Substitutions in a minibinder against an isochorismatase-like protein

The target is an isochorismatase-like domain-containing protein from the Terrabacteria group.

Target sequence: MIDPSSTALIMIDMQNGFINEASPLCIAGAKKSIPACRRVLEYARENVVPVYHVVRRYAADGSDVEPCRYDIWKDERPLSDACPEEIGSLEPAELAPLADEVTVVKPRFSAFFQTDLHARLQKQGIDTLLLTGTTTPNCIRSTCYDALSYNYDVIVVEDATSSRNEDVQRANMEDMAFIGARIIRSVDL

Starting binder sequence: MKFRLDAAAAEELIRRLDGSDDVEEARSYLRAQGQDTSAIDLDRPYYIFIYRARDGEIVVNLEEKK

Folding the sequences together gives this model.
């Protein structure tokens, strides 16, 4: 059971540049997670659970792209203002933020790394996080571990997360459960 | 292939599709909206990607599956 008064929905990297297969950064499983992400988003809106859209936005000149990602990024420049909208930084229409929902731009993998997310969550009295988004082994998992380190209760909505394949999805979900995150499906809300 | 819808029409399409890549449903709805759907080939599989344009309209993109 979720207490809406102290829970926040964290939707990570559900952006055109990670979802659209035209993007060099496309995560194969991300598109099929959209219906579950939308169900969780609608749940949060109906129950007045604060929603945080955590996103990547790269500078057009690539100055803030991770060195390990630069070679893949440099030609098409996804998640920037220099690329077509369909691989840009906006979320697909199904997941578009409302005006009262918060957008947090993160420079790296964890939603907490060099962002004000923790401060925002503390200000709102949040002690529990619903994690959704992509990718399970990277941005989701690093965010999960940072959240656990801050003593948040973490709930991962497994069908609202995605990986490049099912083996990666399963292994990372099992390990997050092992370390103490609670795993649910979107229909369990 | 790209089709432009206003927000209300796009929301209805989103509800009808409910995350599916049902190209026949998408074509039927787009045709009812007055769109030229003659290039959609029901014998081909598509990914249906719905995104926001910078001008506030919604783009429905049917991308052939690899």
């Amino acid at each position: 059971m979720i207490d809406p008064s102290s829970t926040a929905l964290i939707m990570i990297d559900m952006q055109n540049g990670f979802i659209n297969e035209a993007s060099p950064l496309c995560i194969a499983g991300a598109k099929k997670s959209i219906p579950a992400c939308r169900r969780v988003l609608e749940y949060a809106r109906e129950n007045v659970v604060p929603v945080y859209h955590v996103v990547r936005r790269y500078a057009a000149d690539g100055s803030d792209v991770e060195p390990c990602r630069y070679d893949i990024w440099k030609d098409e420049r996804p998640l920037s203002d220099a690329c077509p909208e369909e691989i840009g930084s906006l979320e697909p229409a199904e997941l578009a933020p409302l005006a009262d929902e918060v957008t947090v731009v993160k420079p790296r993998f964890s939603a907490f790394f060099q962002t004000d997310l923790h401060a925002r969550l503390q200000k709102q009295g949040i002690d529990t996080l619903l994690l959704t988004g992509t990718t399970t082994p990277n941005c989701i998992r690093s965010t999960c571990y940072d959240a656990l380190s801050y003593n948040y209760d973490v709930i991962v909505v497994e069908d609202a997360t995605s990986s490049r394949n099912e083996d990666v999805q399963r292994a990372n979900m099992e390990d997050m459960a092992f370390i103490g995150a609670r795993i649910i499906r979107s229909v369990d809300l | 292939m790209k089709f432009r819808l206003d927000a209300a029409a796009a929301e209805e399409l989103i509800r009808r599709l409910d995350g599916s890549d049902d190209v026949e449903e998408a074509r039927s709805y787009l045709r009812a909206q007055g769109q030229d759907t003659s290039a959609i080939d029901l014998d081909r599989p598509y990914y249906i990607f719905i995104y926001r344009a910078r001008d506030g309209e919604i783009v429905v993109n049917l991308e052939e599956k690899k």

All structures and binding effects described here are computational predictions, and none has been tested by experiment.

Round 1 makes I14M in the starting binder, and predicted binding is greatly reduced. Ile14, in the binder's first helix, packs against target Arg38, Ala93 and Glu94, whereas the methionine variant cannot be placed reliably on the target. A longer, more flexible side chain may fit this site less well than a compact, branched one.

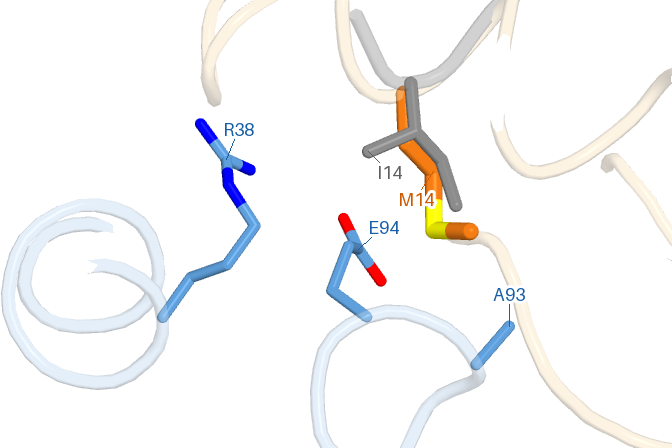
I14M is shown with the old side chain in gray, the new one in orange, and target Arg38, Ala93 and Glu94 in blue. The close-ups each come from a single predicted structure, whose polar contacts are dashed; the text counts only contacts that most of the models share.

Round 2 combines A53G/R54W/E63H, and computed binding goes down sharply. In the parent, the best design so far, loop residue Arg54 hydrogen-bonds to the backbone of target Cys83 and forms a salt bridge with target Glu85. Binder Ala53 only grazes Glu85, and binder Glu63 lies near target Glu21. The variant has no dependable bound model. Losing the arginine's charge is a plausible cause, but the substitutions cannot be separated.

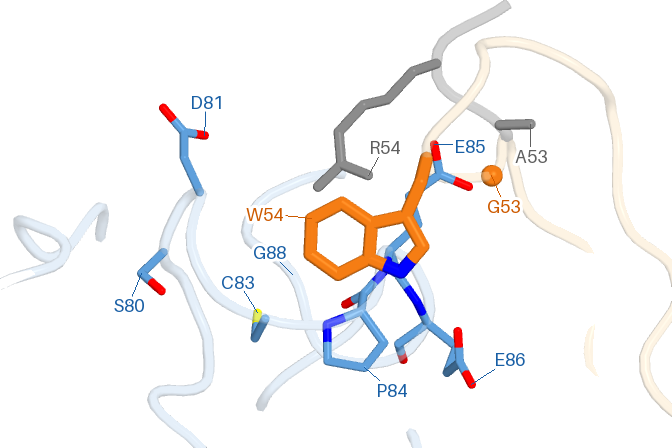
R54W and A53G are overlaid on the parent's pose, near target Asp81, Cys83, Glu85 and Glu86.

In round 3, I14L is predicted to impair binding severely, and the binding position is again uncertain. Leucine matches isoleucine in size and is similarly hydrophobic, but branches farther from the backbone. This suggests that shape matters in the packing against target Arg38, Ala93 and Glu94.

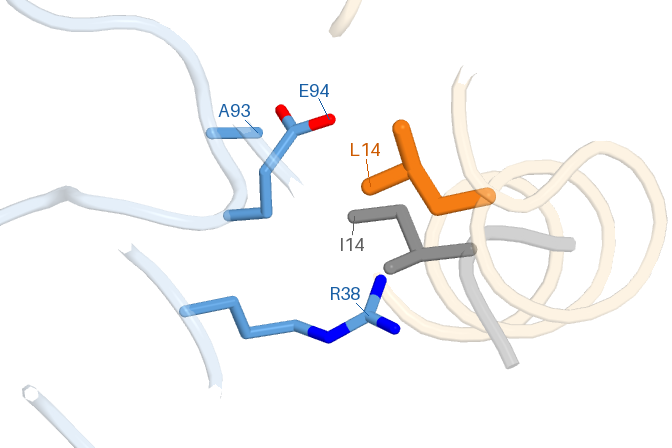
I14L is shown beside target Arg38, Ala93 and Glu94.

Round 4 introduces Y47S/I48D/A53R, with a large fall in predicted binding. All three lie in the binder's second strand, where Tyr47 packs against target Glu21 and Lys31 and the Ile48 backbone hydrogen-bonds to Lys31. No reliable complex emerges. Serine removes packing surface and aspartate is a poor strand former, but no single substitution can be blamed.

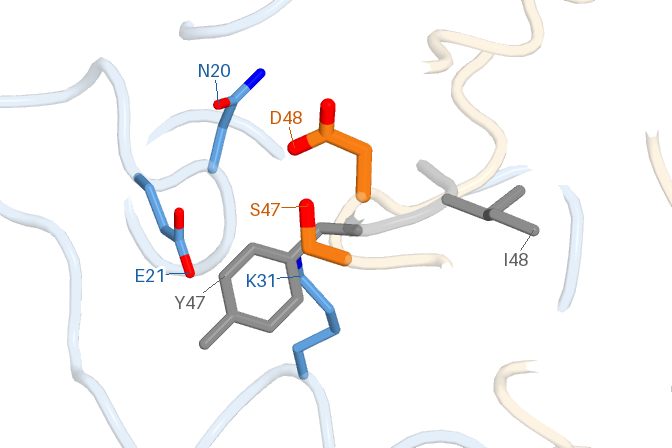
Y47S and I48D are shown with target Asn20, Glu21 and Lys31.

With E63K in round 5, predicted binding is improved. Glu63, on the binder's third strand, places a negative charge close to target Glu21. Lysine makes only marginal contact with Glu21 in this model, so the gain probably comes from replacing repulsion with a complementary charge. This variant becomes the parent.

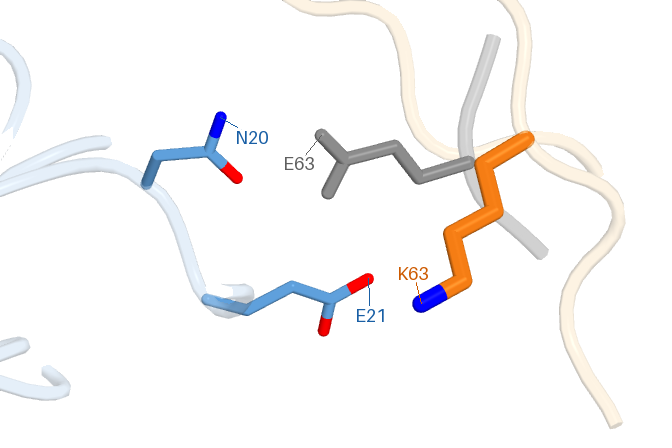
E63K is shown next to target Asn20 and Glu21.

Round 6 tests D21Y, and computed binding goes down. Asp21, in a binder loop, forms a salt bridge with target Lys31. Tyrosine instead packs against target Pro35 and Glu94 and hydrogen-bonds to the latter, while binder Phe49 exchanges its contacts with target Asn16 and Pro92 for one with Lys31. The new contacts apparently do not make up for the lost charge pair and the accompanying rearrangement.

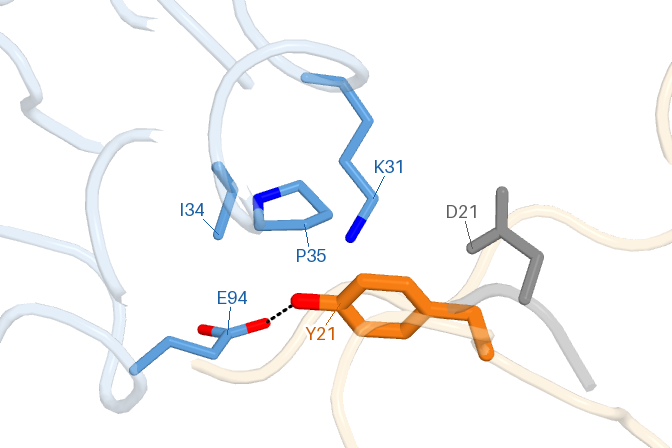
D21Y is shown with target Lys31, Ile34, Pro35 and Glu94, with the parent binder overlaid on the new pose.

In round 7, E11M reduces predicted binding. Glu11, in the binder's first helix, pairs with target Arg38, whereas methionine makes no persistent target contact. Binder Asp18 takes up the salt bridge, and binder Phe49 shifts from target Asn16, Ile19 and Pro92 toward Glu21 and Lys31. The decline may therefore reflect altered packing as well as the missing charge.

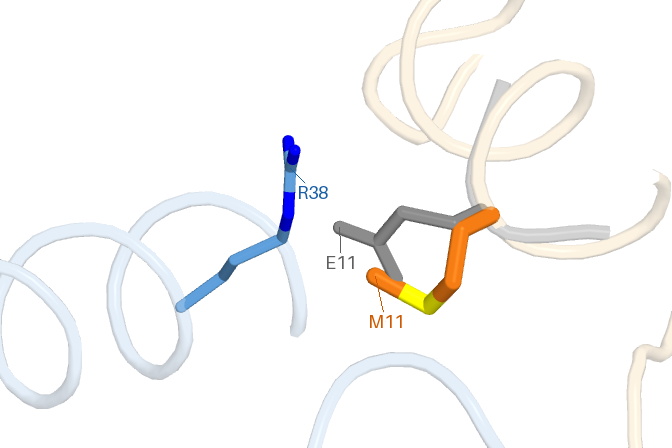
E11M is shown with target Arg38.

Y47W, in round 8, leaves predicted binding essentially unchanged. Tryptophan preserves the tyrosine's packing against target Glu21 and Lys31 and also hydrogen-bonds to Glu21, although binder Tyr51 loses its hydrogen bond to target Glu86. The larger ring seems to be accommodated without net benefit, and the parent keeps Tyr47.

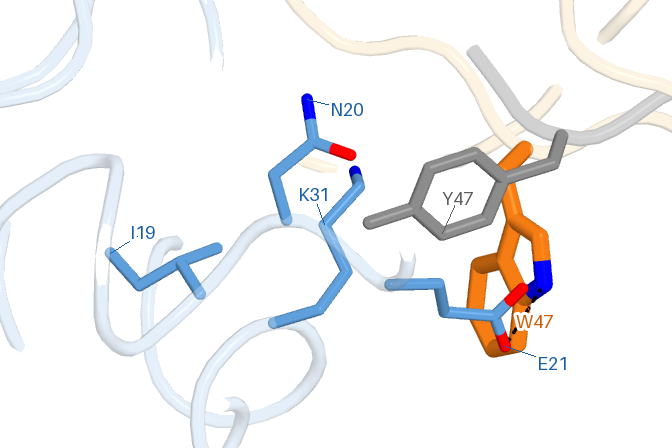
Y47W is shown among target Ile19, Asn20, Glu21 and Lys31.

Round 9 makes F49Y, and computed binding goes up. Phe49, in the binder's second strand, packs against target Asn16, Ile19, Asn20 and Pro92. Tyrosine retains Ile19 and Asn20, packs against Lys31 and hydrogen-bonds to the Glu21 backbone, so its hydroxyl probably supplies a useful polar anchor. Elsewhere, target Arg38 loses contact with binder Glu11 and Ile14 and pairs with binder Asp18, which suggests that the Glu11 salt bridge is not itself essential. F49Y is carried forward with E63K.

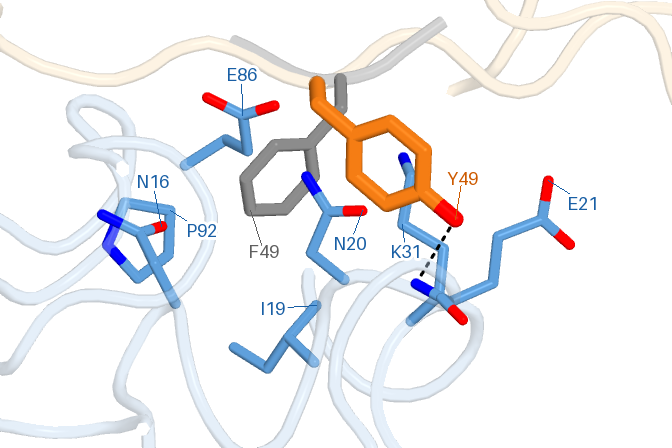
F49Y is shown with surrounding target residues, including Asn16, Ile19, Asn20, Glu21, Lys31 and Pro92.

In round 10, Y47K has no appreciable effect on predicted binding. Lysine forms a salt bridge with target Glu21 and still packs against target Lys31, while target Arg38 returns from binder Asp18 to Glu11. The charge pair may simply offset the loss of the ring, implying that this position accepts different large side chains. The parent is retained.

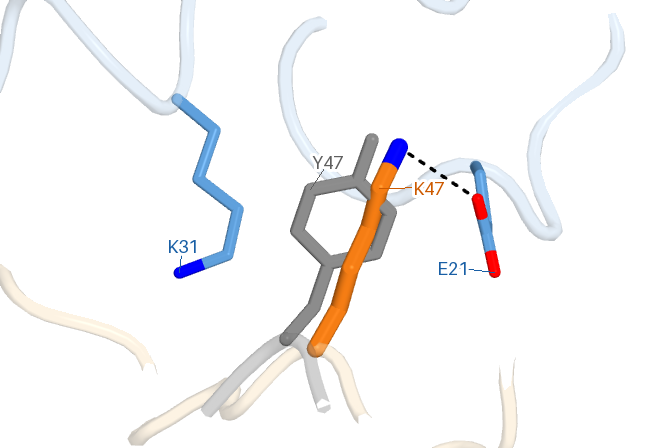
Y47K is shown with target Glu21 and Lys31.

Round 11 tries I14T, which is predicted to impair binding strongly. The parent's Ile14 packs against target Ala93 and Glu94, but threonine reaches only Glu94. Threonine branches like isoleucine yet is smaller and polar. Taken with the methionine and leucine results, this suggests that the site needs both the shape and the nonpolar bulk of isoleucine.

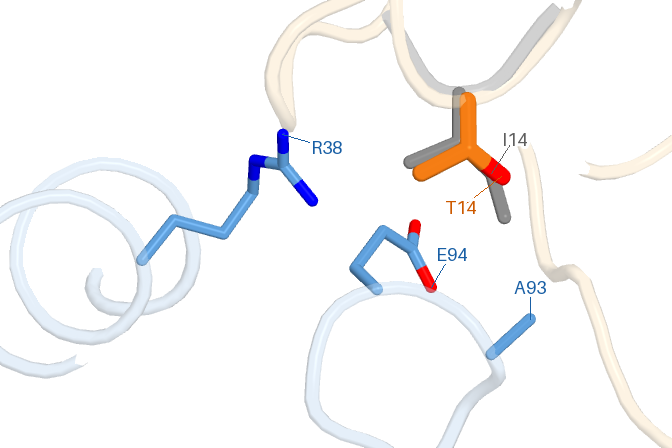
I14T is shown beside target Arg38, Ala93 and Glu94.

With R54I in round 12, computed binding drops steeply. Binder Arg54 hydrogen-bonds to the backbones of target Asp81 and Cys83 and lies against Glu85, while the isoleucine variant has no well-defined binding position. A short, nonpolar side chain cannot donate hydrogen bonds to this acidic loop. Loss of the arginine could thus also account for the result of round 2.

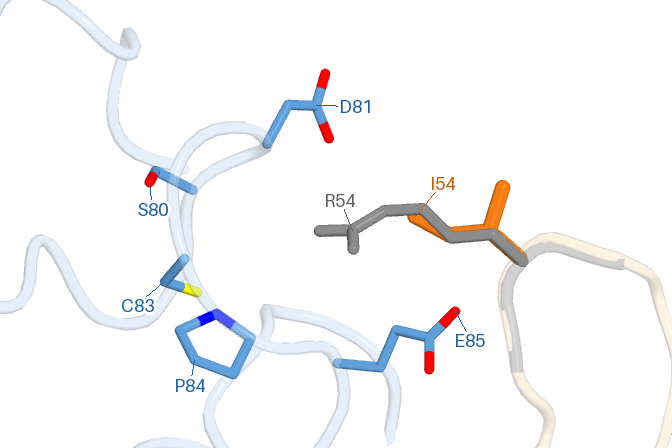
R54I is overlaid on the parent's pose, beside the target loop from Ser80 to Glu85.

Round 13 introduces A53D, and predicted binding is about the same. Like alanine, aspartate at this end of the binder's second strand only brushes target Glu85, which may explain why its negative charge is tolerated. The neighboring Arg54 rearranges, giving up some backbone hydrogen bonds while gaining one to target Ser80 and a salt bridge with target Asp81. The substitution is not kept.

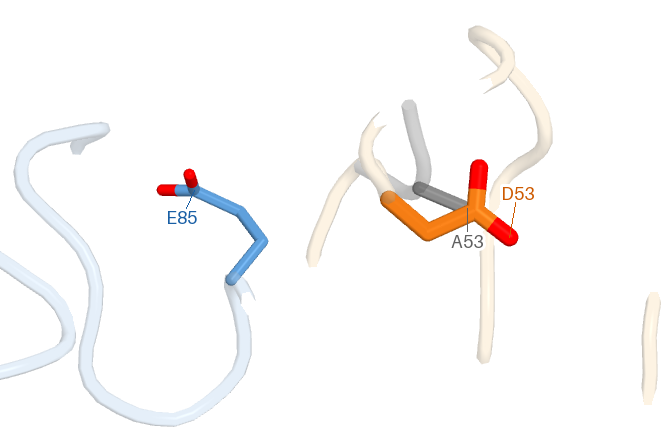
A53D is shown near target Glu85.

In round 14, D18N leaves computed binding effectively level. Asp18, in a binder loop, forms a salt bridge with target Arg38 but also sits near the negatively charged target Glu42. Asparagine hydrogen-bonds to Arg38 and carries no charge, so the lost attraction and the relieved repulsion may cancel. The parent stays as it is.

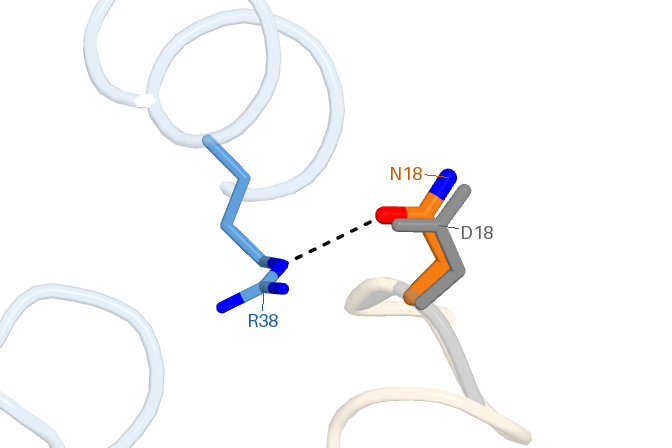
D18N is shown with target Arg38.

Round 15 combines D6S/D18A/S20R, all in binder loops, and predicted binding is improved. Position 6 has no lasting target contact before or after, and position 20 only skims target Pro35 as either serine or arginine. Ala18 gives up both the salt bridge with target Arg38 and the repulsion from target Glu42. No new contact explains the gain, although a less negative binder may suit this largely acidic surface. The substitutions become part of the parent together, with their separate contributions unknown.

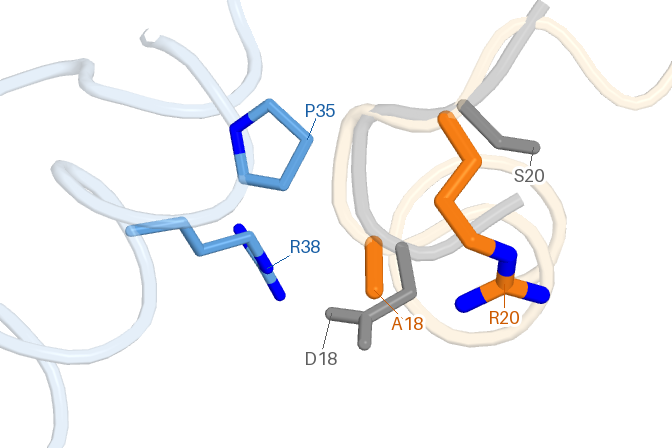
D18A and S20R are shown near target Pro35 and Arg38.

In round 16, G19Y greatly reduces predicted binding. Gly19, in a binder loop, lies in light contact with target Lys31, Ile34, Pro35, Arg38 and Glu94, and the tyrosine variant yields no trustworthy complex. There is probably too little room for a ring, or the loop may need a backbone conformation that favors glycine. Gly19 is retained.

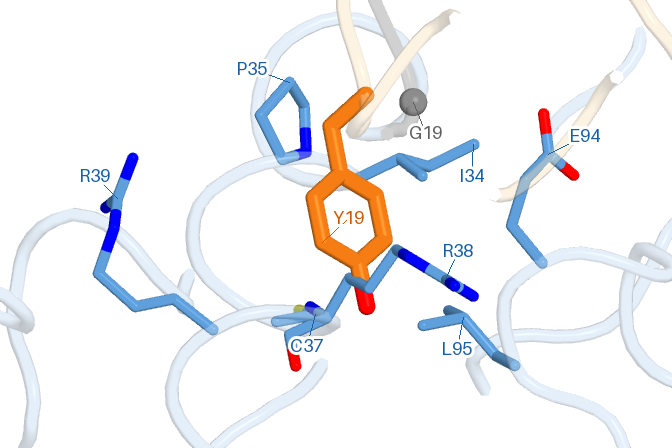
G19Y is overlaid on the parent's pose, near target Ile34, Pro35, Arg38 and Glu94.

The best design is that of round 15, carrying D6S/D18A/S20R/F49Y/E63K. Its predicted binding is greatly improved over the start, and its interface is modeled with confidence, now including a salt bridge between binder Lys63 and target Glu21.

Final binder sequence: MKFRLSAAAAEELIRRLAGRDDVEEARSYLRAQGQDTSAIDLDRPYYIYIYRARDGEIVVNLKEKK

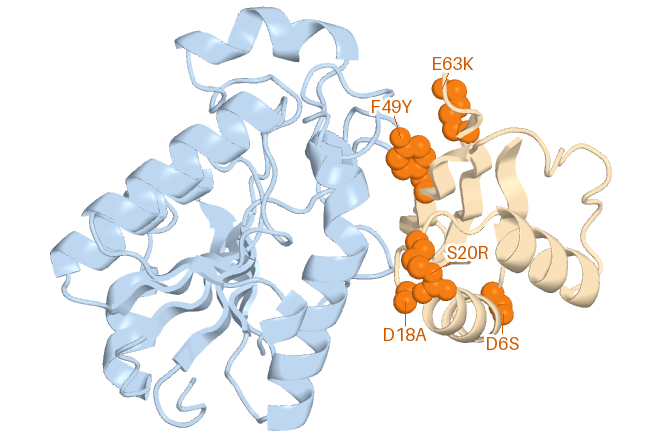
The final complex is shown with the target in pale blue, the binder in pale orange and the side chains that differ from the start as orange spheres.

For this target, the predictions favor an interface built around the binder's second strand, with backbone hydrogen bonds from Ile48 to target Lys31 and from Ile50 to target Ala93. Binder position 49 does best with tyrosine, which combines packing with a hydrogen bond to the target backbone, while position 47 accepts tyrosine, tryptophan or lysine. The models also favor binder Ile14 against target Ala93 and Glu94, Arg54 at the acidic loop from Asp81 to Glu85, Asp21 opposite Lys31, and Lys63 opposite Glu21. Glutamate is preferred to methionine at binder position 11, whereas position 18 needs no negative charge. The predictions argue against even conservative replacement of Ile14, a hydrophobic residue at position 54, a bulky one at position 19, and an acidic one at position 63, facing target Glu21.